# Fitting a nanobody to an AbiEii/AbiGii family nucleotidyl transferase

This site mixes acidic and basic side chains with aromatic rings and exposed backbone. A binder must cover the nonpolar surfaces while compensating the polar groups it pulls away from water. The target is a nucleotidyl transferase of the AbiEii/AbiGii toxin family, from the Terrabacteria group.

Target sequence: MAESKLLLQQKALQDEASEVADELRLYELLSQAGEPVRVGSSALGLMVWRDLDMTVKCSRLNQQLTAQIASELMLHAGVRELKFINDTGVYNTDPAYPDGLYIGLKYKSQRGKEWKMDIWFVDEPERQPDLKHIVTMPEQLTQERREAILQIKSDWASRDEYGKTVRSYDIYTAVLEENIRTPEQFQAWLGQRSMNKE

Starting nanobody: QVQLVESGGALVQPGGSLRLSCAASGFSVSSYIMRWYRQAPGKEREWVAGISPDGGSTSYEDSVEGRFTISRDDARNTVYLQMNSLKPEDTAVYYCTKLEIFFYRGRLEYYWGQGTQVTVSS

Computed backbone of the complex, before any changes:
Amino acid sequence: MAESKLLLQQKALQDEASEVADELRLYELLSQAGEPVRVGSSALGLMVWRDLDMTVKCSRLNQQLTAQIASELMLHAGVRELKFINDTGVYNTDPAYPDGLYIGLKYKSQRGKEWKMDIWFVDEPERQPDLKHIVTMPEQLTQERREAILQIKSDWASRDEYGKTVRSYDIYTAVLEENIRTPEQFQAWLGQRSMNKE
Amino acid sequence: QVQLVESGGALVQPGGSLRLSCAASGFSVSSYIMRWYRQAPGKEREWVAGISPDGGSTSYEDSVEGRFTISRDDARNTVYLQMNSLKPEDTAVYYCTKLEIFFYRGRLEYYWGQGTQVTVSS
């Protein structure tokens, strides 16, 4: 049997993500602030969109250095938009996450494709869920499970709940921990979860 | 500059049809989740339809499913909402949106157009 269309598309997107990182010299630039680690769907091989996510593990957060890195990135010809967020101290209102500095990029690649990048700088990496996921999930991701995740993500991307009450990690949990395989099963699983929480 | 310009809203009789357009500039509609929302007077803005970045998935709010169709034309960078069998309760300002989801912490940013008025009355 031919490999599924979604798996082929995911592989192509993941290869393209590596090209984009190289075009921006992203690893080299981010290494100035700490250890850059690829996270999210591009690290896990679960891509359905052009998102490249990185977490930089810092010994100490340094806003001036982070701002310098941001300025170097925004001078790259393909960078159309750059966002900087200080989410430290009083600005970090979510106790589930460590303090961080954030750089968001909109980048038009040499292939002419638009990429979104979320780059977090943290100095308490043990509190960053994304870093745990890339260690714990790969051994659980069989081809069958990858296909299920990609199918559910692709179907659910158009739905209102996606991005609000339903996130990629909910899909990962459903497939890996509850043996969900289809968008319809995922919908039923969410409905049962919502009733249990009330 | 990101811009979304909705058009095609009009006054129409119950049972009629309209096609709304959302012309986008400053980004490619094929790179983002695109959605239609509507807001009737005195009500909260509600979701109507969505289309995935690759165009492979569309979804609809229950009350419009079977009557409305979201589509897009990548060459014209435009998203459409075909509305058939219109009812008085479809009266609202219709908004096109580009949605961004921040991977870390799941934050959402909506980019909205100015809206186009649809009025369904006899």

All structures here are computed, and every effect on binding is a prediction rather than a measurement. Numbering runs sequentially along each chain, not by an antibody scheme, and residues belong to the nanobody unless marked as the target's. Each mutant is compared with the parent sequence, the best design so far.

## CDR2 and the CDR3 loop

Problem: What does G55S do in CDR2?

Solution: The modelled interaction is essentially unchanged, so the parent sequence stays. Neither residue holds a steady contact. Nearby, D54 gains a salt bridge to target R50 while S57 loses contact with target D155, shifts that may cancel.

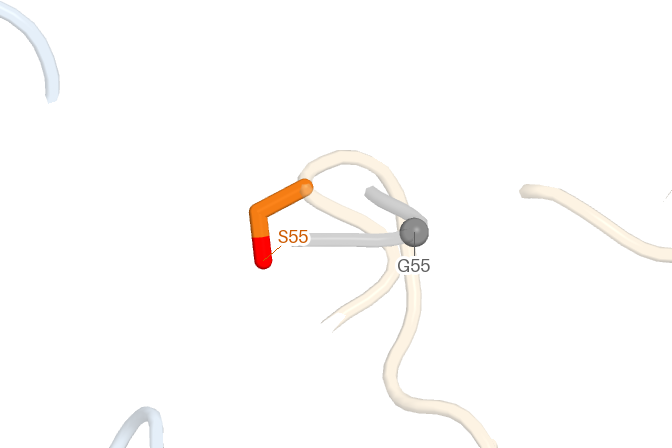
G55S, with the old binder overlaid on the new pose, has the old side chain in gray and the new in orange; target residues, blue in other close-ups, are too distant to appear. Only one of the repeated predictions is pictured each time, with dashes for its possible hydrogen bonds; the description keeps to bonds found in a majority of the models.

Problem: How does CDR3 respond to E100R+F102W?

Solution: This mutant is expected to be a far weaker binder, and it cannot be placed reliably on the target. In the parent sequence, E100 pairs with target K106, and F102 rests against target K83 and Y102. Charge reversal beside a lysine or the larger ring could be responsible.

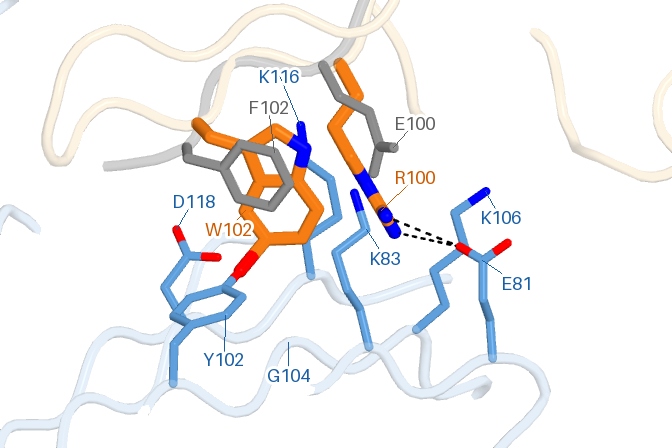
E100R+F102W is shown with target E81, K83, Y102 and K106.

Problem: What happens with G55S+F103G, spanning CDR2 and CDR3?

Solution: The pair is predicted to stabilize the complex and is carried forward. S55 only grazes target Q9. G103 gives up the ring's packing against target G40, D53 and D130 but keeps the backbone hydrogen bond to target D118. Since G55S alone was neutral, removing the ring probably matters more, perhaps by letting those aspartates stay hydrated.

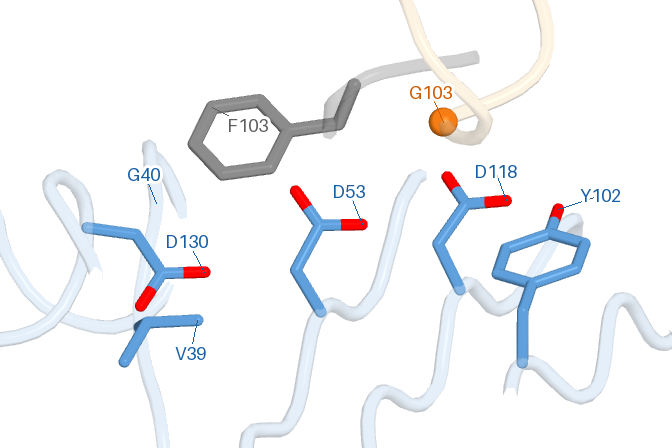
F103G is shown with target G40, D53, D118 and D130.

Problem: What comes of Y32N+R105K, in CDR1 and CDR3?

Solution: The modelled interaction gets stronger, and both changes join the parent sequence. N32 preserves the hydrogen bond to target E114. K105 keeps the salt bridge to target D87, trading a backbone bond to target R167 for a hydrogen bond to target N92 and packing against target D94. Lysine may suit this polar patch, but neither change is tested alone.

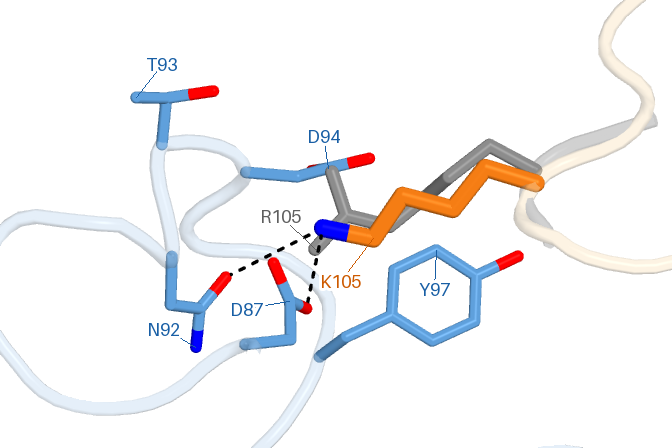
R105K is shown with target D87, N92 and D94.

Problem: How does G50H+Y104N, in CDR2 and CDR3, fare?

Solution: It is predicted to destabilize the complex severely, leaving no trustworthy pose. Y104 had lain against target I85, D87, Y102 and W120, also hydrogen bonding to the aspartate, while G50 just brushed target S158. Losing the ring, crowding by histidine, or both could explain the result.

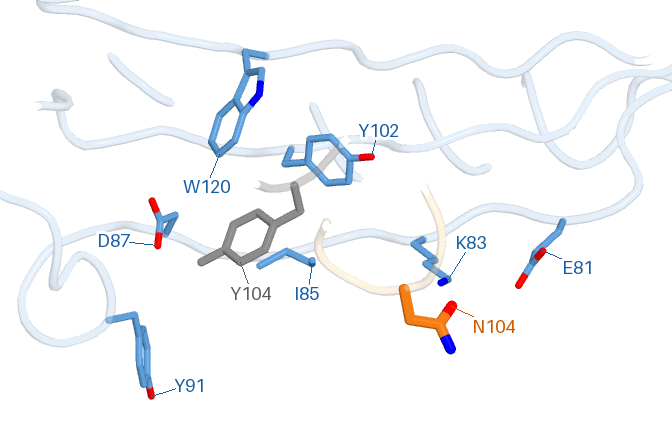
Y104N, with the mutant overlaid on the earlier pose, is shown with target I85, D87, Y102 and W120.

Problem: What is the effect of S52Y in CDR2?

Solution: The change is expected to hurt badly, and no dependable binding geometry emerges. S52 sits against target A157 and S158, in a helix. So close an approach probably leaves too little room for tyrosine.

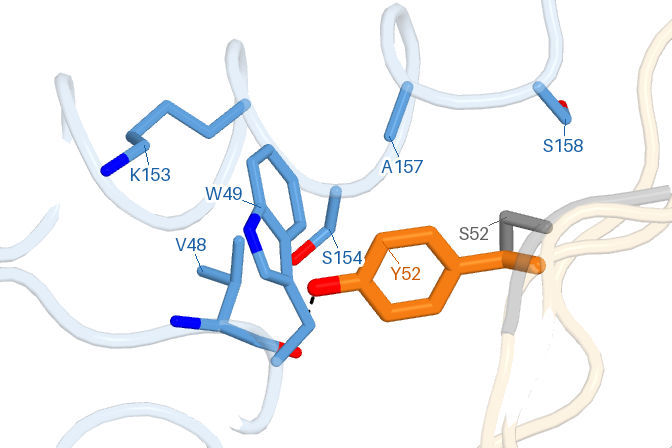
S52Y is shown with target W49, S154, A157 and S158.

## Along CDR3

Problem: What does K105W do?

Solution: The modelled interaction gets much weaker. Lysine's salt bridge to target D87 and hydrogen bond to target N92 disappear, and tryptophan lies instead against target Y97, P129, D130, H133 and Y169. R107 takes over the salt bridge, but I101 and Y104 lose some packing. The ring seems to gain its contacts by unsettling the loop.

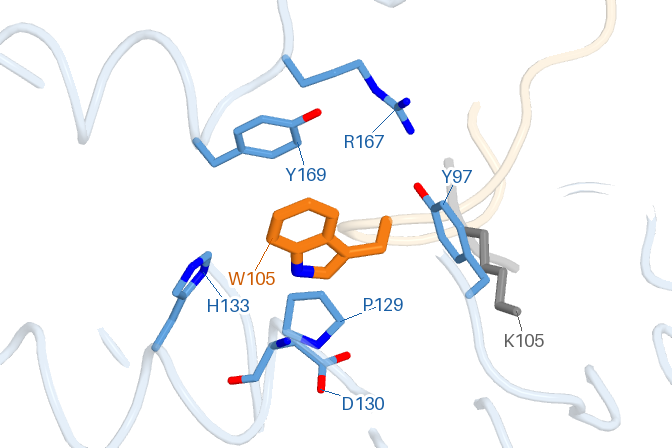
K105W, with the old binder overlaid on the new pose, is shown with target Y97, P129, H133 and Y169.

Problem: How does the reversion G103F fare?

Solution: It is predicted to destabilize the complex. Glycine made only glancing contacts, whereas phenylalanine reaches target V39, G40, D53, D118 and D130. Meanwhile, Y104 shifts from target I85 and D87 toward target Y97. This isolates the preference for glycine, and suggests that the ring both covers acidic groups and displaces its neighbor.

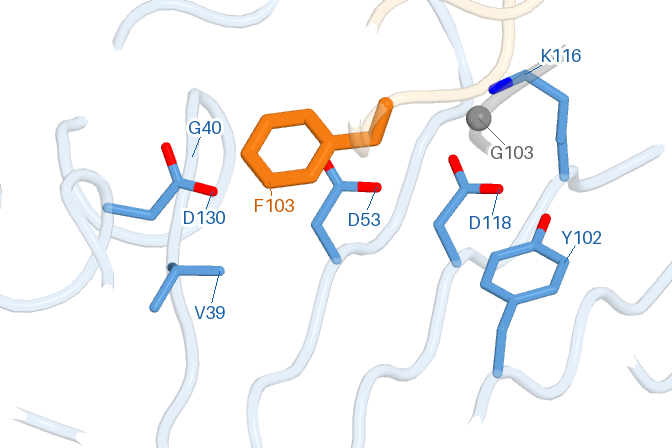
G103F is shown with target V39, G40, D53, D118 and D130.

Problem: What follows from L108Q?

Solution: The mutant is expected to be a weaker binder. Glutamine retains leucine's packing against target G163 and K164 and adds a hydrogen bond to that glycine's backbone. The contacts do not explain the loss, though dehydrating an amide can cost more than its bond repays.

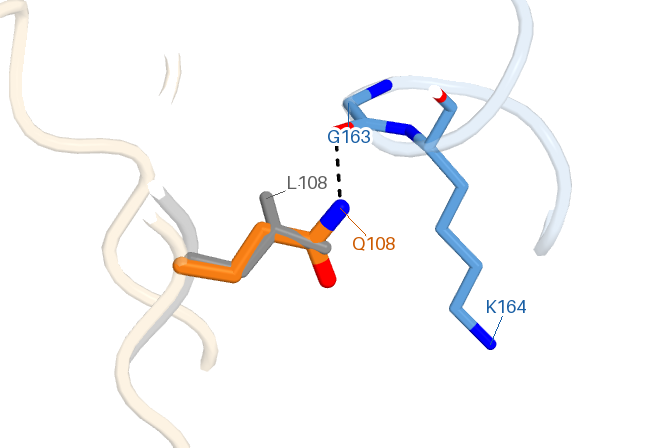
L108Q is shown with target G163 and K164.

Problem: What happens with I101Y+F102L?

Solution: Together they are expected to hurt greatly. Y101 keeps the backbone bond to target K116 but loses isoleucine's packing against target Y162. L102 only skims target K83 and K116, where phenylalanine had covered target K83, I85 and Y102. Poorer nonpolar fit at either position may be the cause.

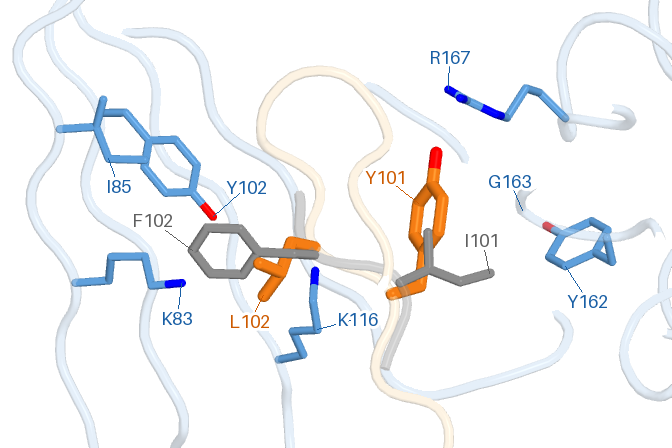
I101Y+F102L is shown with target K83, I85, Y102, K116 and Y162.

Problem: How does Y104K+E109D compare?

Solution: The modelled interaction gets weaker. K104 still touches target W120 but exchanges tyrosine's contacts with target I85, D87 and Y102 for target Y97 and P98. D109 lacks glutamate's salt bridge to target K83, plausibly because it is shorter, although E100 picks up that partner. Either loss could matter.

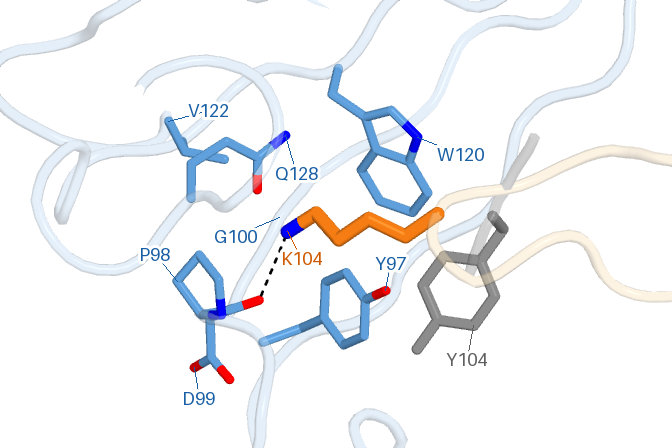
Y104K, with the old binder overlaid on the new pose, is shown with target Y97, P98 and W120.

## CDR2 and the neighboring loops

Problem: What does D54I do in CDR2?

Solution: The mutant is expected to be a stronger binder and becomes the parent sequence. Aspartate formed a salt bridge with target R50; isoleucine nestles among target Q9, L13, W49 and R50. Covering this partly nonpolar patch is probably worth more than an ion pair that competes with water.

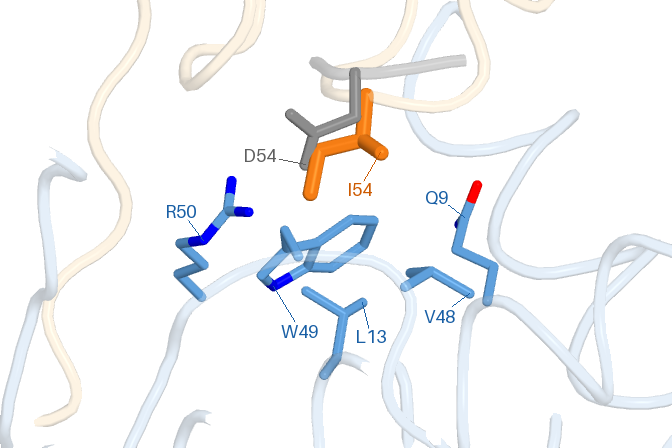
D54I is shown with target Q9, L13, W49 and R50.

Problem: What comes of S59L+I101L, in CDR2 and CDR3?

Solution: The pair is predicted to destabilize the complex sharply. L59 still touches target R159 but loses serine's hydrogen bonding to target S158. L101 stays against target Y162, yet loses the backbone bond to target K116 and contact with target G163. Either leucine may push the backbone out of position.

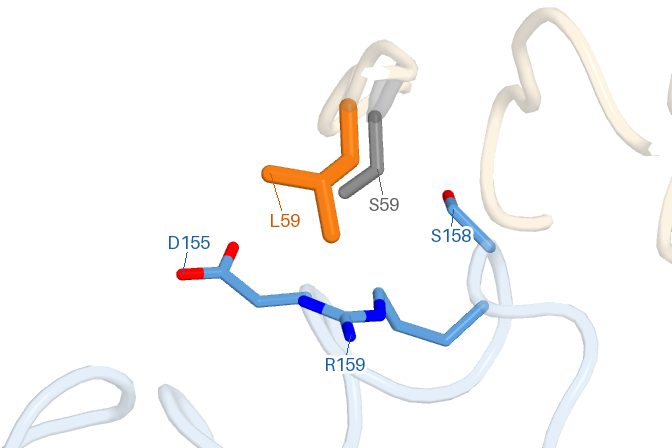
S59L is shown with target D155, S158 and R159.

Problem: How does R35Q+G106E, in CDR1 and CDR3, fare?

Solution: These changes are expected to hurt. R35 formed a salt bridge with target D160 and hydrogen bonded to the backbone of target R159, D160 and Y162, a loop glutamine scarcely reaches. E106 replaces glycine's backbone bond to target R167 with a salt bridge and packing. The lost arginine network is a plausible cause, though it is not isolated.

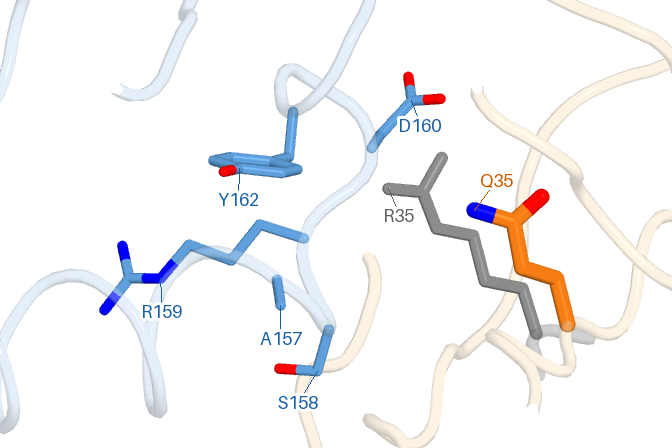
R35Q is shown with target R159, D160 and Y162.

Problem: What is the effect of S52L in CDR2?

Solution: The modelled interaction weakens. Leucine presses against target W49, S154, A157 and S158 but forfeits serine's hydrogen bonds to the backbone of target S154 and S158. R35 and S59 also lose contacts. As with tyrosine, added bulk seems to disturb the fit against this helix.

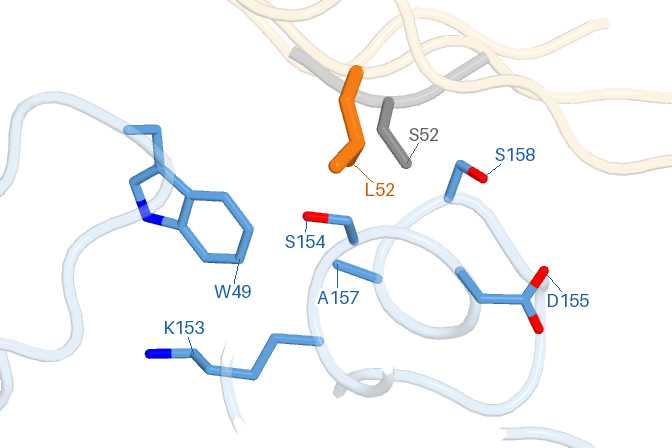
S52L is shown with target W49, S154, A157 and S158.

Problem: What happens with S28R+G103S, in CDR1 and CDR3?

Solution: This mutant is expected to be a weaker binder. Both positions keep their backbone bonds. R28 adds packing against target E114, and S103 adds packing and a side-chain hydrogen bond with target D118. G26 loses its backbone bond to target R80, but the contacts offer no clear explanation.

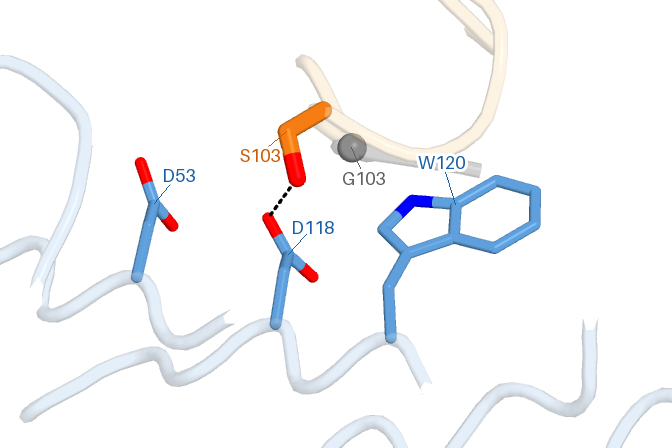
G103S is shown with target D53, D118 and W120.

## The whole interface

The best design carries Y32N+D54I+G55S+F103G+R105K. It is expected to be a far stronger binder than the starting nanobody, and its interface is modelled with confidence.

Final sequence: QVQLVESGGALVQPGGSLRLSCAASGFSVSSNIMRWYRQAPGKEREWVAGISPISGSTSYEDSVEGRFTISRDDARNTVYLQMNSLKPEDTAVYYCTKLEIFGYKGRLEYYWGQGTQVTVSS

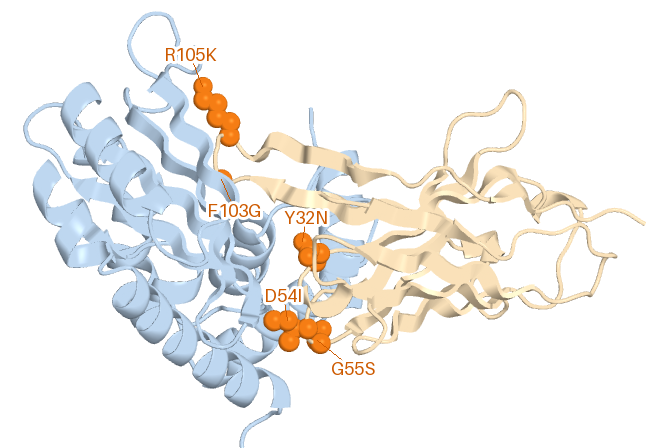
The final complex has the target in pale blue and the nanobody in pale orange, with side chains that differ from the start as orange spheres.

In CDR3, the predictions favor glycine at 103, its backbone bonded to target D118, beside a tyrosine at 104 that covers target I85, Y102 and W120. They support keeping nonpolar I101, F102 and L108, along with complementary charges: E100 for target K106, K105 for target D87, and E109 for target K83.

Elsewhere, they favor a hydrophobic side chain at 54 against target L13 and W49, small hydrogen-bonding residues at 52 and 59 beside target S158, and arginine at 35 for the loop around target D160. The evidence for 35, 59, 100, 101, 102, 104 and 109 comes from paired changes, so it is less certain.

The predictions disfavor bulk at 52, phenylalanine at 103, tryptophan at 105 and glutamine at 108. Each makes new contacts yet weakens the modelled interaction, so an added contact should be weighed against whatever it displaces or dehydrates.